Engineer: This site on LolA, a cell envelope biogenesis protein from Candidatus Pelagibacterales, poses a mixed chemical problem: a strand with backbone groups to satisfy, greasy side chains to cover, and charges around the rim.

The target sequence is MIKKIFIISLLFFFSKVSASNKDQIINELKKINNLTFEFEQRINEKEEKGNCTIEYPKKIFCEYYKSNNKILISNGKSLVIKTSDQESYYLYPLDKTPLNLILDKEFLINKIIDLDERIIDESYINYTILENDYEINIFFNKQNFNLVGWQTLDIYQNLNMTFISNLKKNQKIDKKIFNLPNR

The starting minibinder is NDLEDLFAAHDAWREFARERNLELRRLKVKRERDPDTGGDIYRVRVEAEDDDGEISEYHFTLGPGGSVSFSID

Modelled complex:
């Protein structure tokens, strides 16, 4: 006695594997050794613009446009900010800042694997990372999977939003831009 | 240069913090001109966390040649 049952079971359990947004974001992150980009940053209604170069892991150099003398540097250990008010310099241990996590692509990849994405305006893919009392929202372009920004909330509840444009990957860079004194 | 001065202040802080179990959160350096000598002095403000998780602010001054004068609020 032949039954019709065998046909319906096949329709139910066949699924095609396609590249997810997550898989494509991770694959792009794995390819990147350095980034060069322009940024716009907003902290408590103050806006700053500039350009940065990132070399993974944990190296960054930024110049700020409106503050001709404002520079941000990390060599992977210390985060240094020289401000335009002349004679004022700030030093943070990098690992006491949310930037320590943002500048670590292997950390980001490992977190994203286990996170649910949010899609925003059909244009951006967002992941929320909670680590060491930081909340980090990281954003990717849904069409090309490039990094487009991040948002951090510090222990003082200050919201720092960073928007990225004109992204270039794996350019030849002068690594001396990351140098800090070895004291 | 300015970065060398910042890191000299950081070294002075590390020496102070070594026996006190203080964890650096932020170090700020401001360079000023000493009106008496005409040389540079550096005013240093440090936010640091102790073993109990309390954040306090420390102030000190580095003079020419690395001399240290220290004040606590």
């Amino acid at each position: 006695m032949i039954k019709k049952i065998f046909i319906i079971s096949l329709l139910f359990f066949f699924s095609k594997v396609s590249a997810s947004n997550k898989d494509q974001i991770i694959n792009e992150l794995k390819k990147i050794n350095n980034l060069t980009f322009e940024f716009e940053q907003r902290i408590n209604e103050k806006e700053e613009k500039g350009n940065c170069t990132i070399e993974y892991p944990k190296k960054i150099f930024c110049e700020y446009y409106k503050s001709n003398n404002k520079i941000l540097i990390s060599n992977g250990k210390s985060l240094v900010i020289k401000t335009s008010d002349q004679e004022s310099y700030y030093l943070y241990p990098l690992d006491k800042t949310p930037l320590n996590l943002i500048l670590d692509k292997e950390f980001l990849i490992n977190k994203i694997i286990d996170l649910d994405e949010r899609i925003i305006d059909e244009s951006y893919i967002n992941y929320t990372i909670l680590e060491n009392d930081y909340e980090i929202n990281i954003f990717f372009n849904k069409q090309n999977f490039n990094l487009v920004g991040w948002q951090t909330l510090d222990i003082y509840q200050n919201l720092n939003m960073t928007f990225i444009s004109n992204l270039k990957k794996n350019q030849k860079i002068d690594k001396k831009i990351f140098n800090l004194p070895n004291r | 240069n300015d970065l060398e001065d910042l890191f000299a202040a950081h070294d002075a802080w590390r020496e102070f913090a070594r026996e006190r179990n203080l964890e650096l959160r932020r170090l700020k350096v401001k360079r000023e001109r000493d009106p008496d000598t005409g040389g540079d002095i550096y005013r240093v403000r440090v936010e640091a966390e102790d073993d109990d998780g309390e954040i306090s602010e420390y102030h000190f001054t580095l003079g020419p040649g690395g001399s240290v004068s220290f004040s606590i609020d």

How do they fit together?

Analyst: Every structure here, and every verdict on a swap, is computed rather than measured. The binder's first strand pairs with the target's backbone, with L27, V29 and R31 bonding to target L91, Y89 and E87. Its first helix covers target V80, Y89, L91, L180 and P181. Each variant is built on the best design so far, the template, and compared with it.

Engineer: What does L3Y+L6Y do in the helix?

Analyst: Predicted affinity decreases sharply. Binder L3 rests on target P181, and L6 on V80, Y89 and L91. The variant has no reliable placement. Tyrosine may be too large or polar for position 6, but neither swap is tested alone.

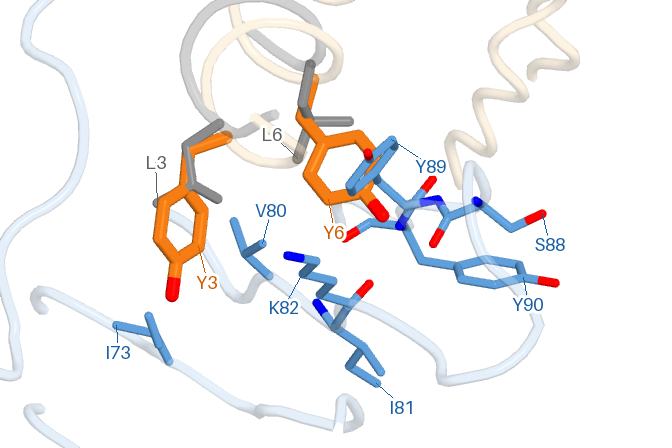
L3Y+L6Y is overlaid on the template pose near target V80 and Y89, with old side chains gray, new ones orange and target residues blue. The close-ups each come from a single predicted structure, whose polar contacts are dashed; the discussion ignores those that don't recur across predictions.

Engineer: And L6R+L27W?

Analyst: There is a large decrease in predicted affinity, with no dependable pose. Arginine probably suits L6's greasy surroundings poorly, while tryptophan might disturb the strand where it pairs with target L91.

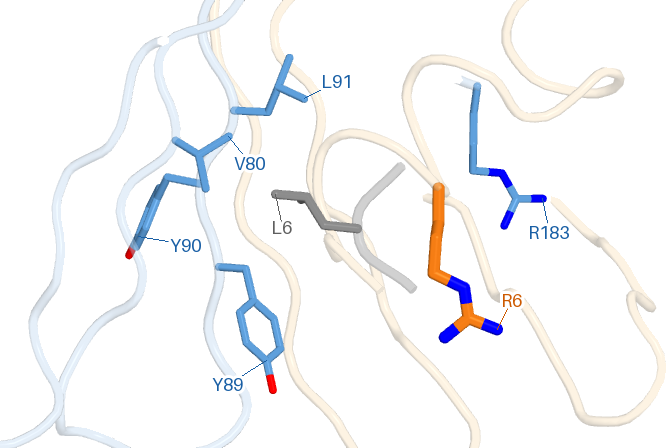
L6R is overlaid on the template pose beside target V80, Y89 and L91.

Engineer: What about F7H+L24F+R26G+K30E?

Analyst: Predicted affinity falls steeply. In the template, F7 nestles among target V80, L91, L180, P181 and R183, L24 meets target P93, and R26 lies against target Y90 and Y92. Glycine removes that last side chain and may loosen the strand, though the variant's position is too uncertain to tell.

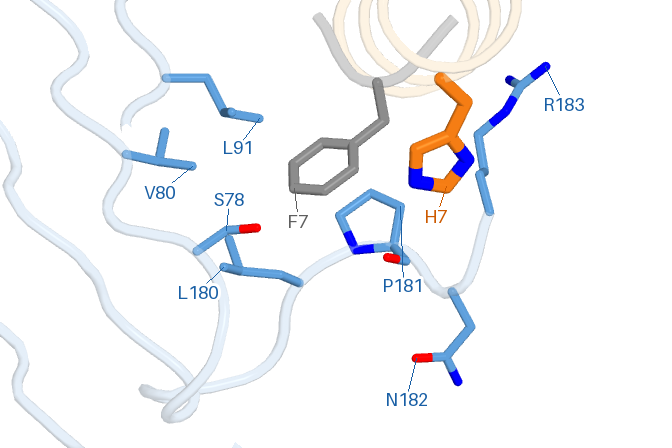
F7H is superimposed on the template pose among target V80, L91 and L180.

Engineer: How does H10Y+D11E+R14K+E23R fare?

Analyst: It greatly decreases predicted affinity, and no clear pose emerges. Binder D11 and E23 form salt bridges with target R183 and K96 in the template. Lengthening one acid and reversing the other's charge could upset those pairs, but no single swap can be blamed.

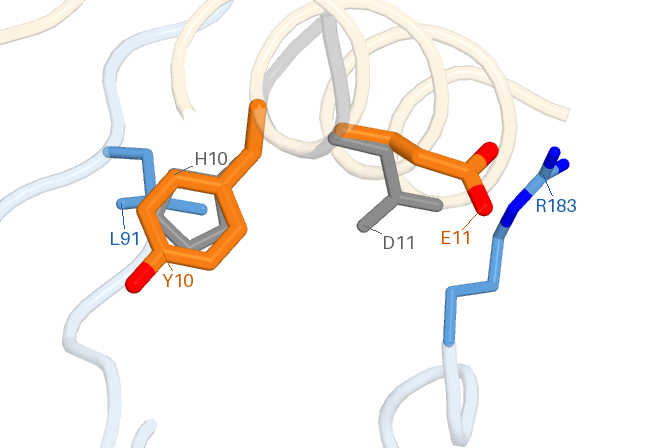
H10Y+D11E is overlaid on the template pose near target L91 and R183.

Engineer: Suppose the swaps are E4K+F7Y+E23S+R25H.

Analyst: Predicted affinity decreases markedly, and the binder shifts. K4 and S23 give up the salt bridges to target R183 and K96, although H25 leans on K96. Y7 keeps target L180 and R183 but leaves V80, L91 and P181. These losses plausibly add up.

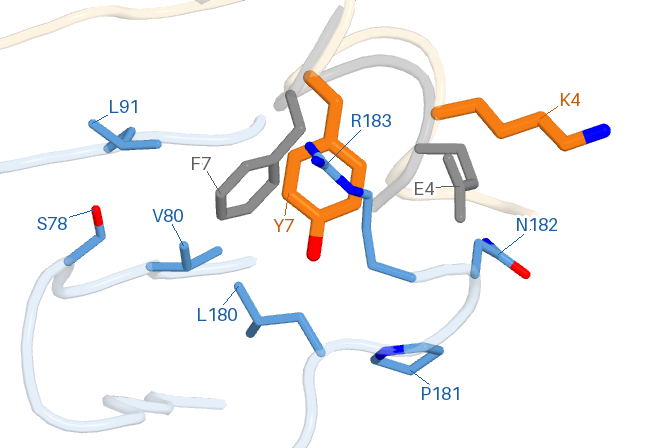
F7Y+E4K appears with target L180, P181 and R183.

Engineer: What happens farther along the strand, with K30E+R31H?

Analyst: Predicted affinity decreases, and the binder sits differently. R31 holds target E87 through both a backbone hydrogen bond and a salt bridge, whereas neither new residue keeps a lasting contact. Removing positive charge near that acid may contribute.

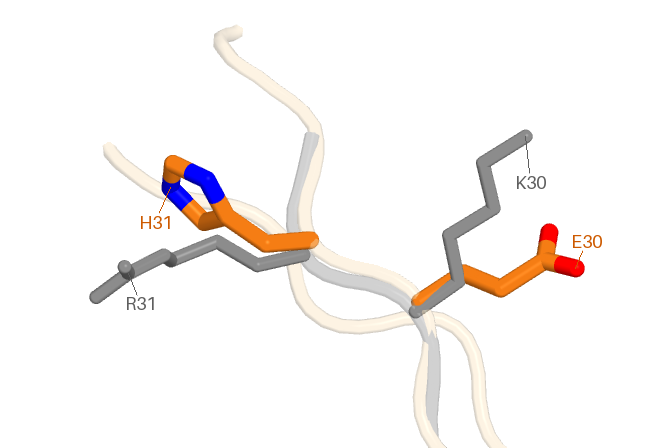
K30E+R31H is shown with the old binder laid onto the new pose.

Engineer: And R26E+L27P?

Analyst: The decrease in predicted affinity is large, leaving no trustworthy pose. Proline lacks an amide hydrogen and fits strands poorly, so it probably disrupts pairing with target L91. The glutamate's share cannot be separated here.

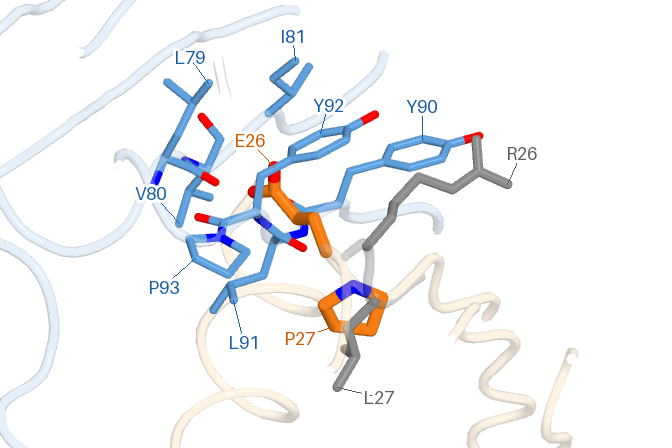
R26E+L27P is overlaid on the template pose along target Y90, L91 and Y92.

Engineer: What comes of F7K+A8V+L27V+E47M?

Analyst: Predicted affinity drops far below the template's. Lysine replaces a ring lying on the hydrophobic patch, and valine alters the strand opposite target L91, while A8 and E47 only graze the target to begin with. Without a credible pose, the cause stays open.

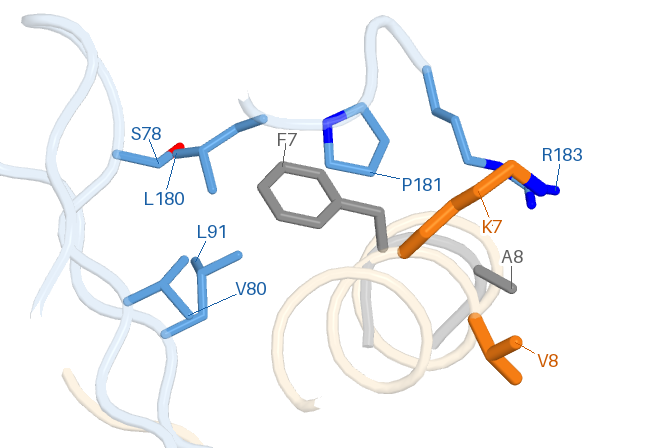
F7K+A8V is superimposed on the template pose near target V80, L180 and R183.

Engineer: How about F7E+A8L+D11N+K28Y?

Analyst: Predicted affinity is about unchanged, so the template stays. E7 loses nearly all of the phenylalanine's packing, and N11 loses the salt bridge to target R183. Y28 spreads over target S88 and Y90, where lysine meets only Y90. That may compensate, but the contacts don't fully explain the tolerance.

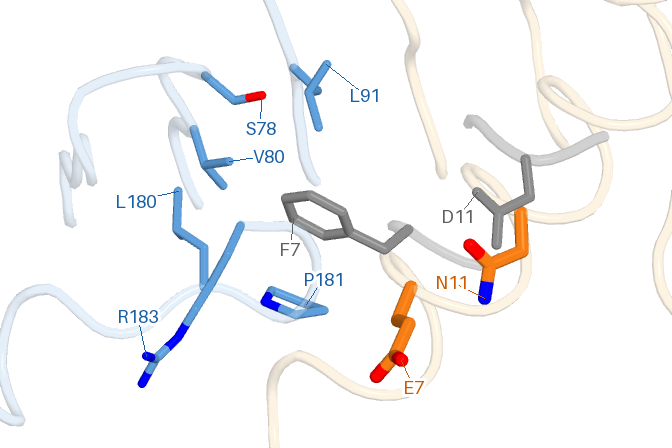
F7E+D11N appears with target L91, P181 and R183.

Engineer: What does L3F+R26M do?

Analyst: Predicted affinity increases, and this becomes the template. Where L3 reaches only target P181, F3 also meets I73, V80, Y89 and L180, so the larger ring seems to fill a hydrophobic hollow. M26 keeps arginine's packing on target Y90 and Y92 without the charge. The contacts point toward F3, though either swap could contribute.

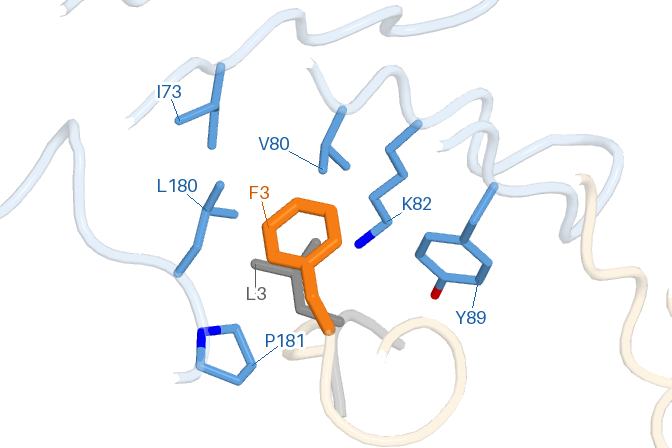
L3F is shown among target I73, V80, Y89, L180 and P181.

Engineer: From there, what about F3H+F7L+R25M+L27F?

Analyst: Predicted affinity decreases heavily, and the binder cannot be placed with confidence. Histidine is smaller and more polar than F3, probably a poor match for that hollow. The other swaps also alter positions facing target L91 and K96, so the blame may be shared.

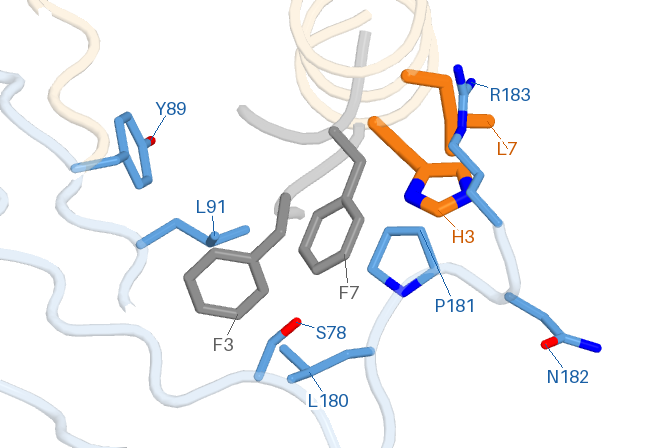
F3H+F7L is overlaid on the template pose near target Y89, L180 and P181.

Engineer: And H10Y+R25L+K28Y+S71L?

Analyst: This increases predicted affinity, and all four swaps enter the template. Y10 keeps histidine's contact with target L91 and extends to R183. Y28 trades a hydrogen bond to target Y90 for one to S88 and lies against both. L25 only brushes target K96 but removes a positive charge beside it, and L71 has no persistent contact. H10Y and K28Y each appear earlier without a gain, so the accompanying swaps apparently matter.

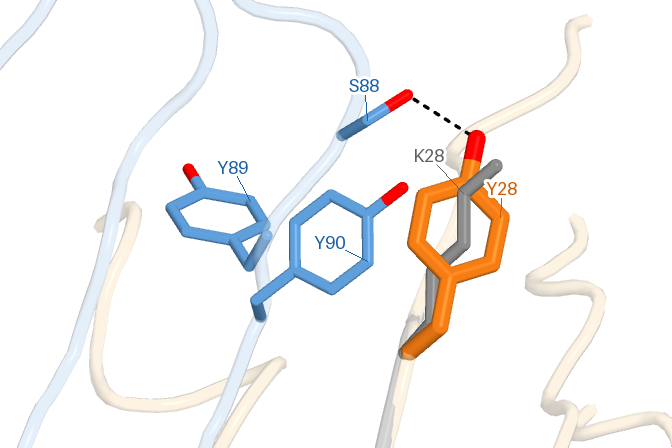
K28Y is shown beside target S88, Y89 and Y90.

Engineer: What follows from F3D+D11Y+R31M+R45Q?

Analyst: A steep decrease in predicted affinity. D3 abandons the hollow, consistent with the cost of burying a charge, and binder L6 loses target V80 and L91. Y11 and M31 forfeit the salt bridges to target R183 and E87, although M31 retains its backbone bond.

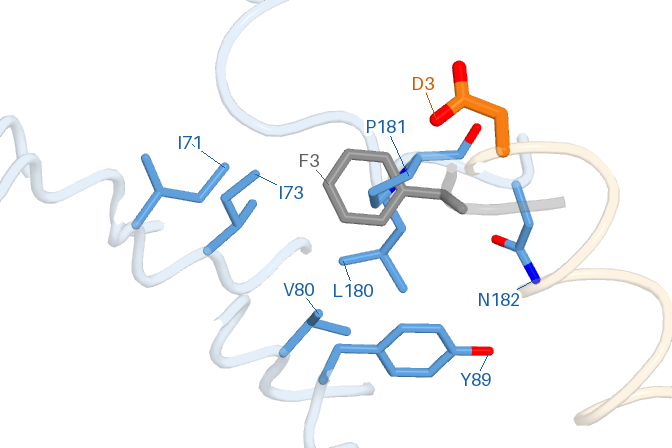
F3D appears with target I73, V80, Y89 and N182.

Engineer: How does E4Y+D11N+M26E+E47R compare?

Analyst: Predicted affinity is much lower, and the binder moves to another surface. Y4 now meets target E40, R42 and M161, N11 bonds to target Q151, and E26 leaves the target's tyrosines for I119, near the like-charged E122. These contacts describe the new position without explaining the move.

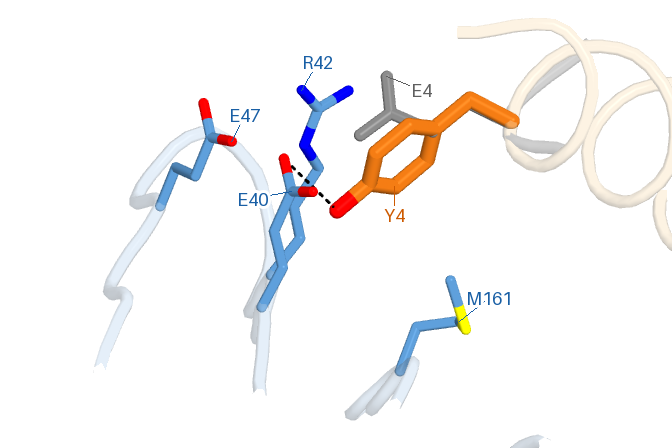
E4Y is shown near target E40, R42 and M161, with the old binder laid onto the new pose.

Engineer: What about Y10W+V29P?

Analyst: Predicted affinity decreases greatly, with no convincing pose. V29 pairs with the backbone of target Y89, which proline would probably disrupt. Tryptophan might also fit less well against target L91 and R183.

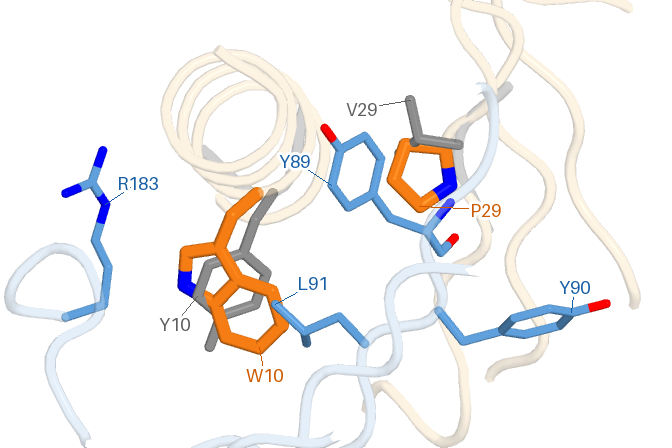
Y10W+V29P is overlaid on the template pose near target Y89, L91 and R183.

Engineer: And F7E+M26E+Y42R+S56H?

Analyst: Predicted affinity holds roughly level, and the template is kept. E7 retreats to target P181 and N182, and the salt bridges from binder D2 and D11 disappear. E26 still lies on target Y90 and Y92 and adds a hydrogen bond to Y92, while binder D5 and V29 gain packing on target Y89, perhaps offsetting the losses. Binder positions 42 and 56 stay off the interface.

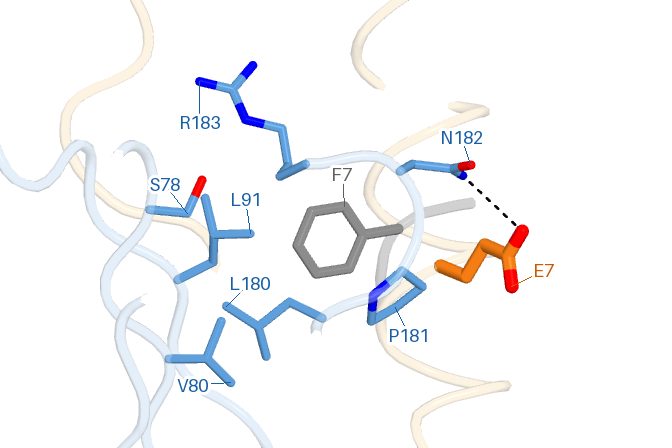
F7E appears with target L180, P181 and N182.

Engineer: What does D2P+A8R+L24H+L27K give?

Analyst: A large decrease in predicted affinity, in a different pose. P2 cannot reproduce aspartate's salt bridge to target K82 and loses its hydrogen bonding to Y89. H24 leaves target P93, and K27 pairs with target I119 instead of L91, forming a salt bridge with D116. Losing several original anchors may explain the relocation.

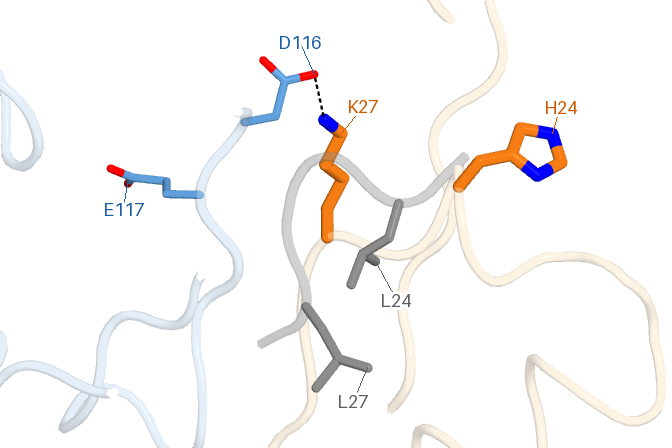
L24H+L27K is shown with target D116 and E117, with the old binder laid onto the new pose.

Engineer: Which design is best overall?

Analyst: The one carrying L3F+H10Y+R25L+R26M+K28Y+S71L. Its predicted affinity is far above the start's, and its interface is modelled with confidence.

Its sequence is NDFEDLFAAYDAWREFARERNLELLMLYVKRERDPDTGGDIYRVRVEAEDDDGEISEYHFTLGPGGSVSFLID

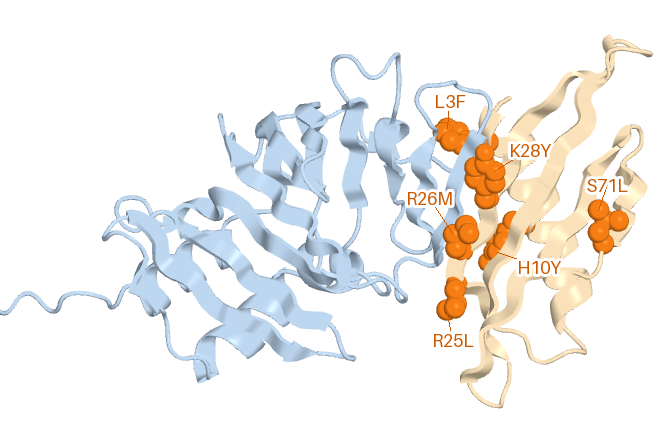
The final complex shows the target in pale blue and the binder in pale orange, with side chains changed from the start as orange spheres.

Engineer: So what does this target want from a binder?

Analyst: The predictions favor a strand whose positions 27, 29 and 31 pair with target L91, Y89 and E87, beside a helix that covers the hydrophobic patch with phenylalanine at 3 and leucine at 6. They favor tyrosines at 10 and 28 and a neutral residue at 25, though only as a group. Position 26 appears to suit a long side chain lying across target Y90 and Y92. Around the rim, binder D2, D11, E23 and R31 complement target K82, R183, K96 and E87, although some of these pairs can be lost at little net cost. Likewise, F7 packs broadly, yet glutamate is tolerated there in two combinations.

The predictions disfavor variants with proline or glycine in the pairing strand, polar or charged residues at 3 or 6, or loss of the charges at 23 and 31. Each of those changes comes with other swaps, so these warnings remain inferences.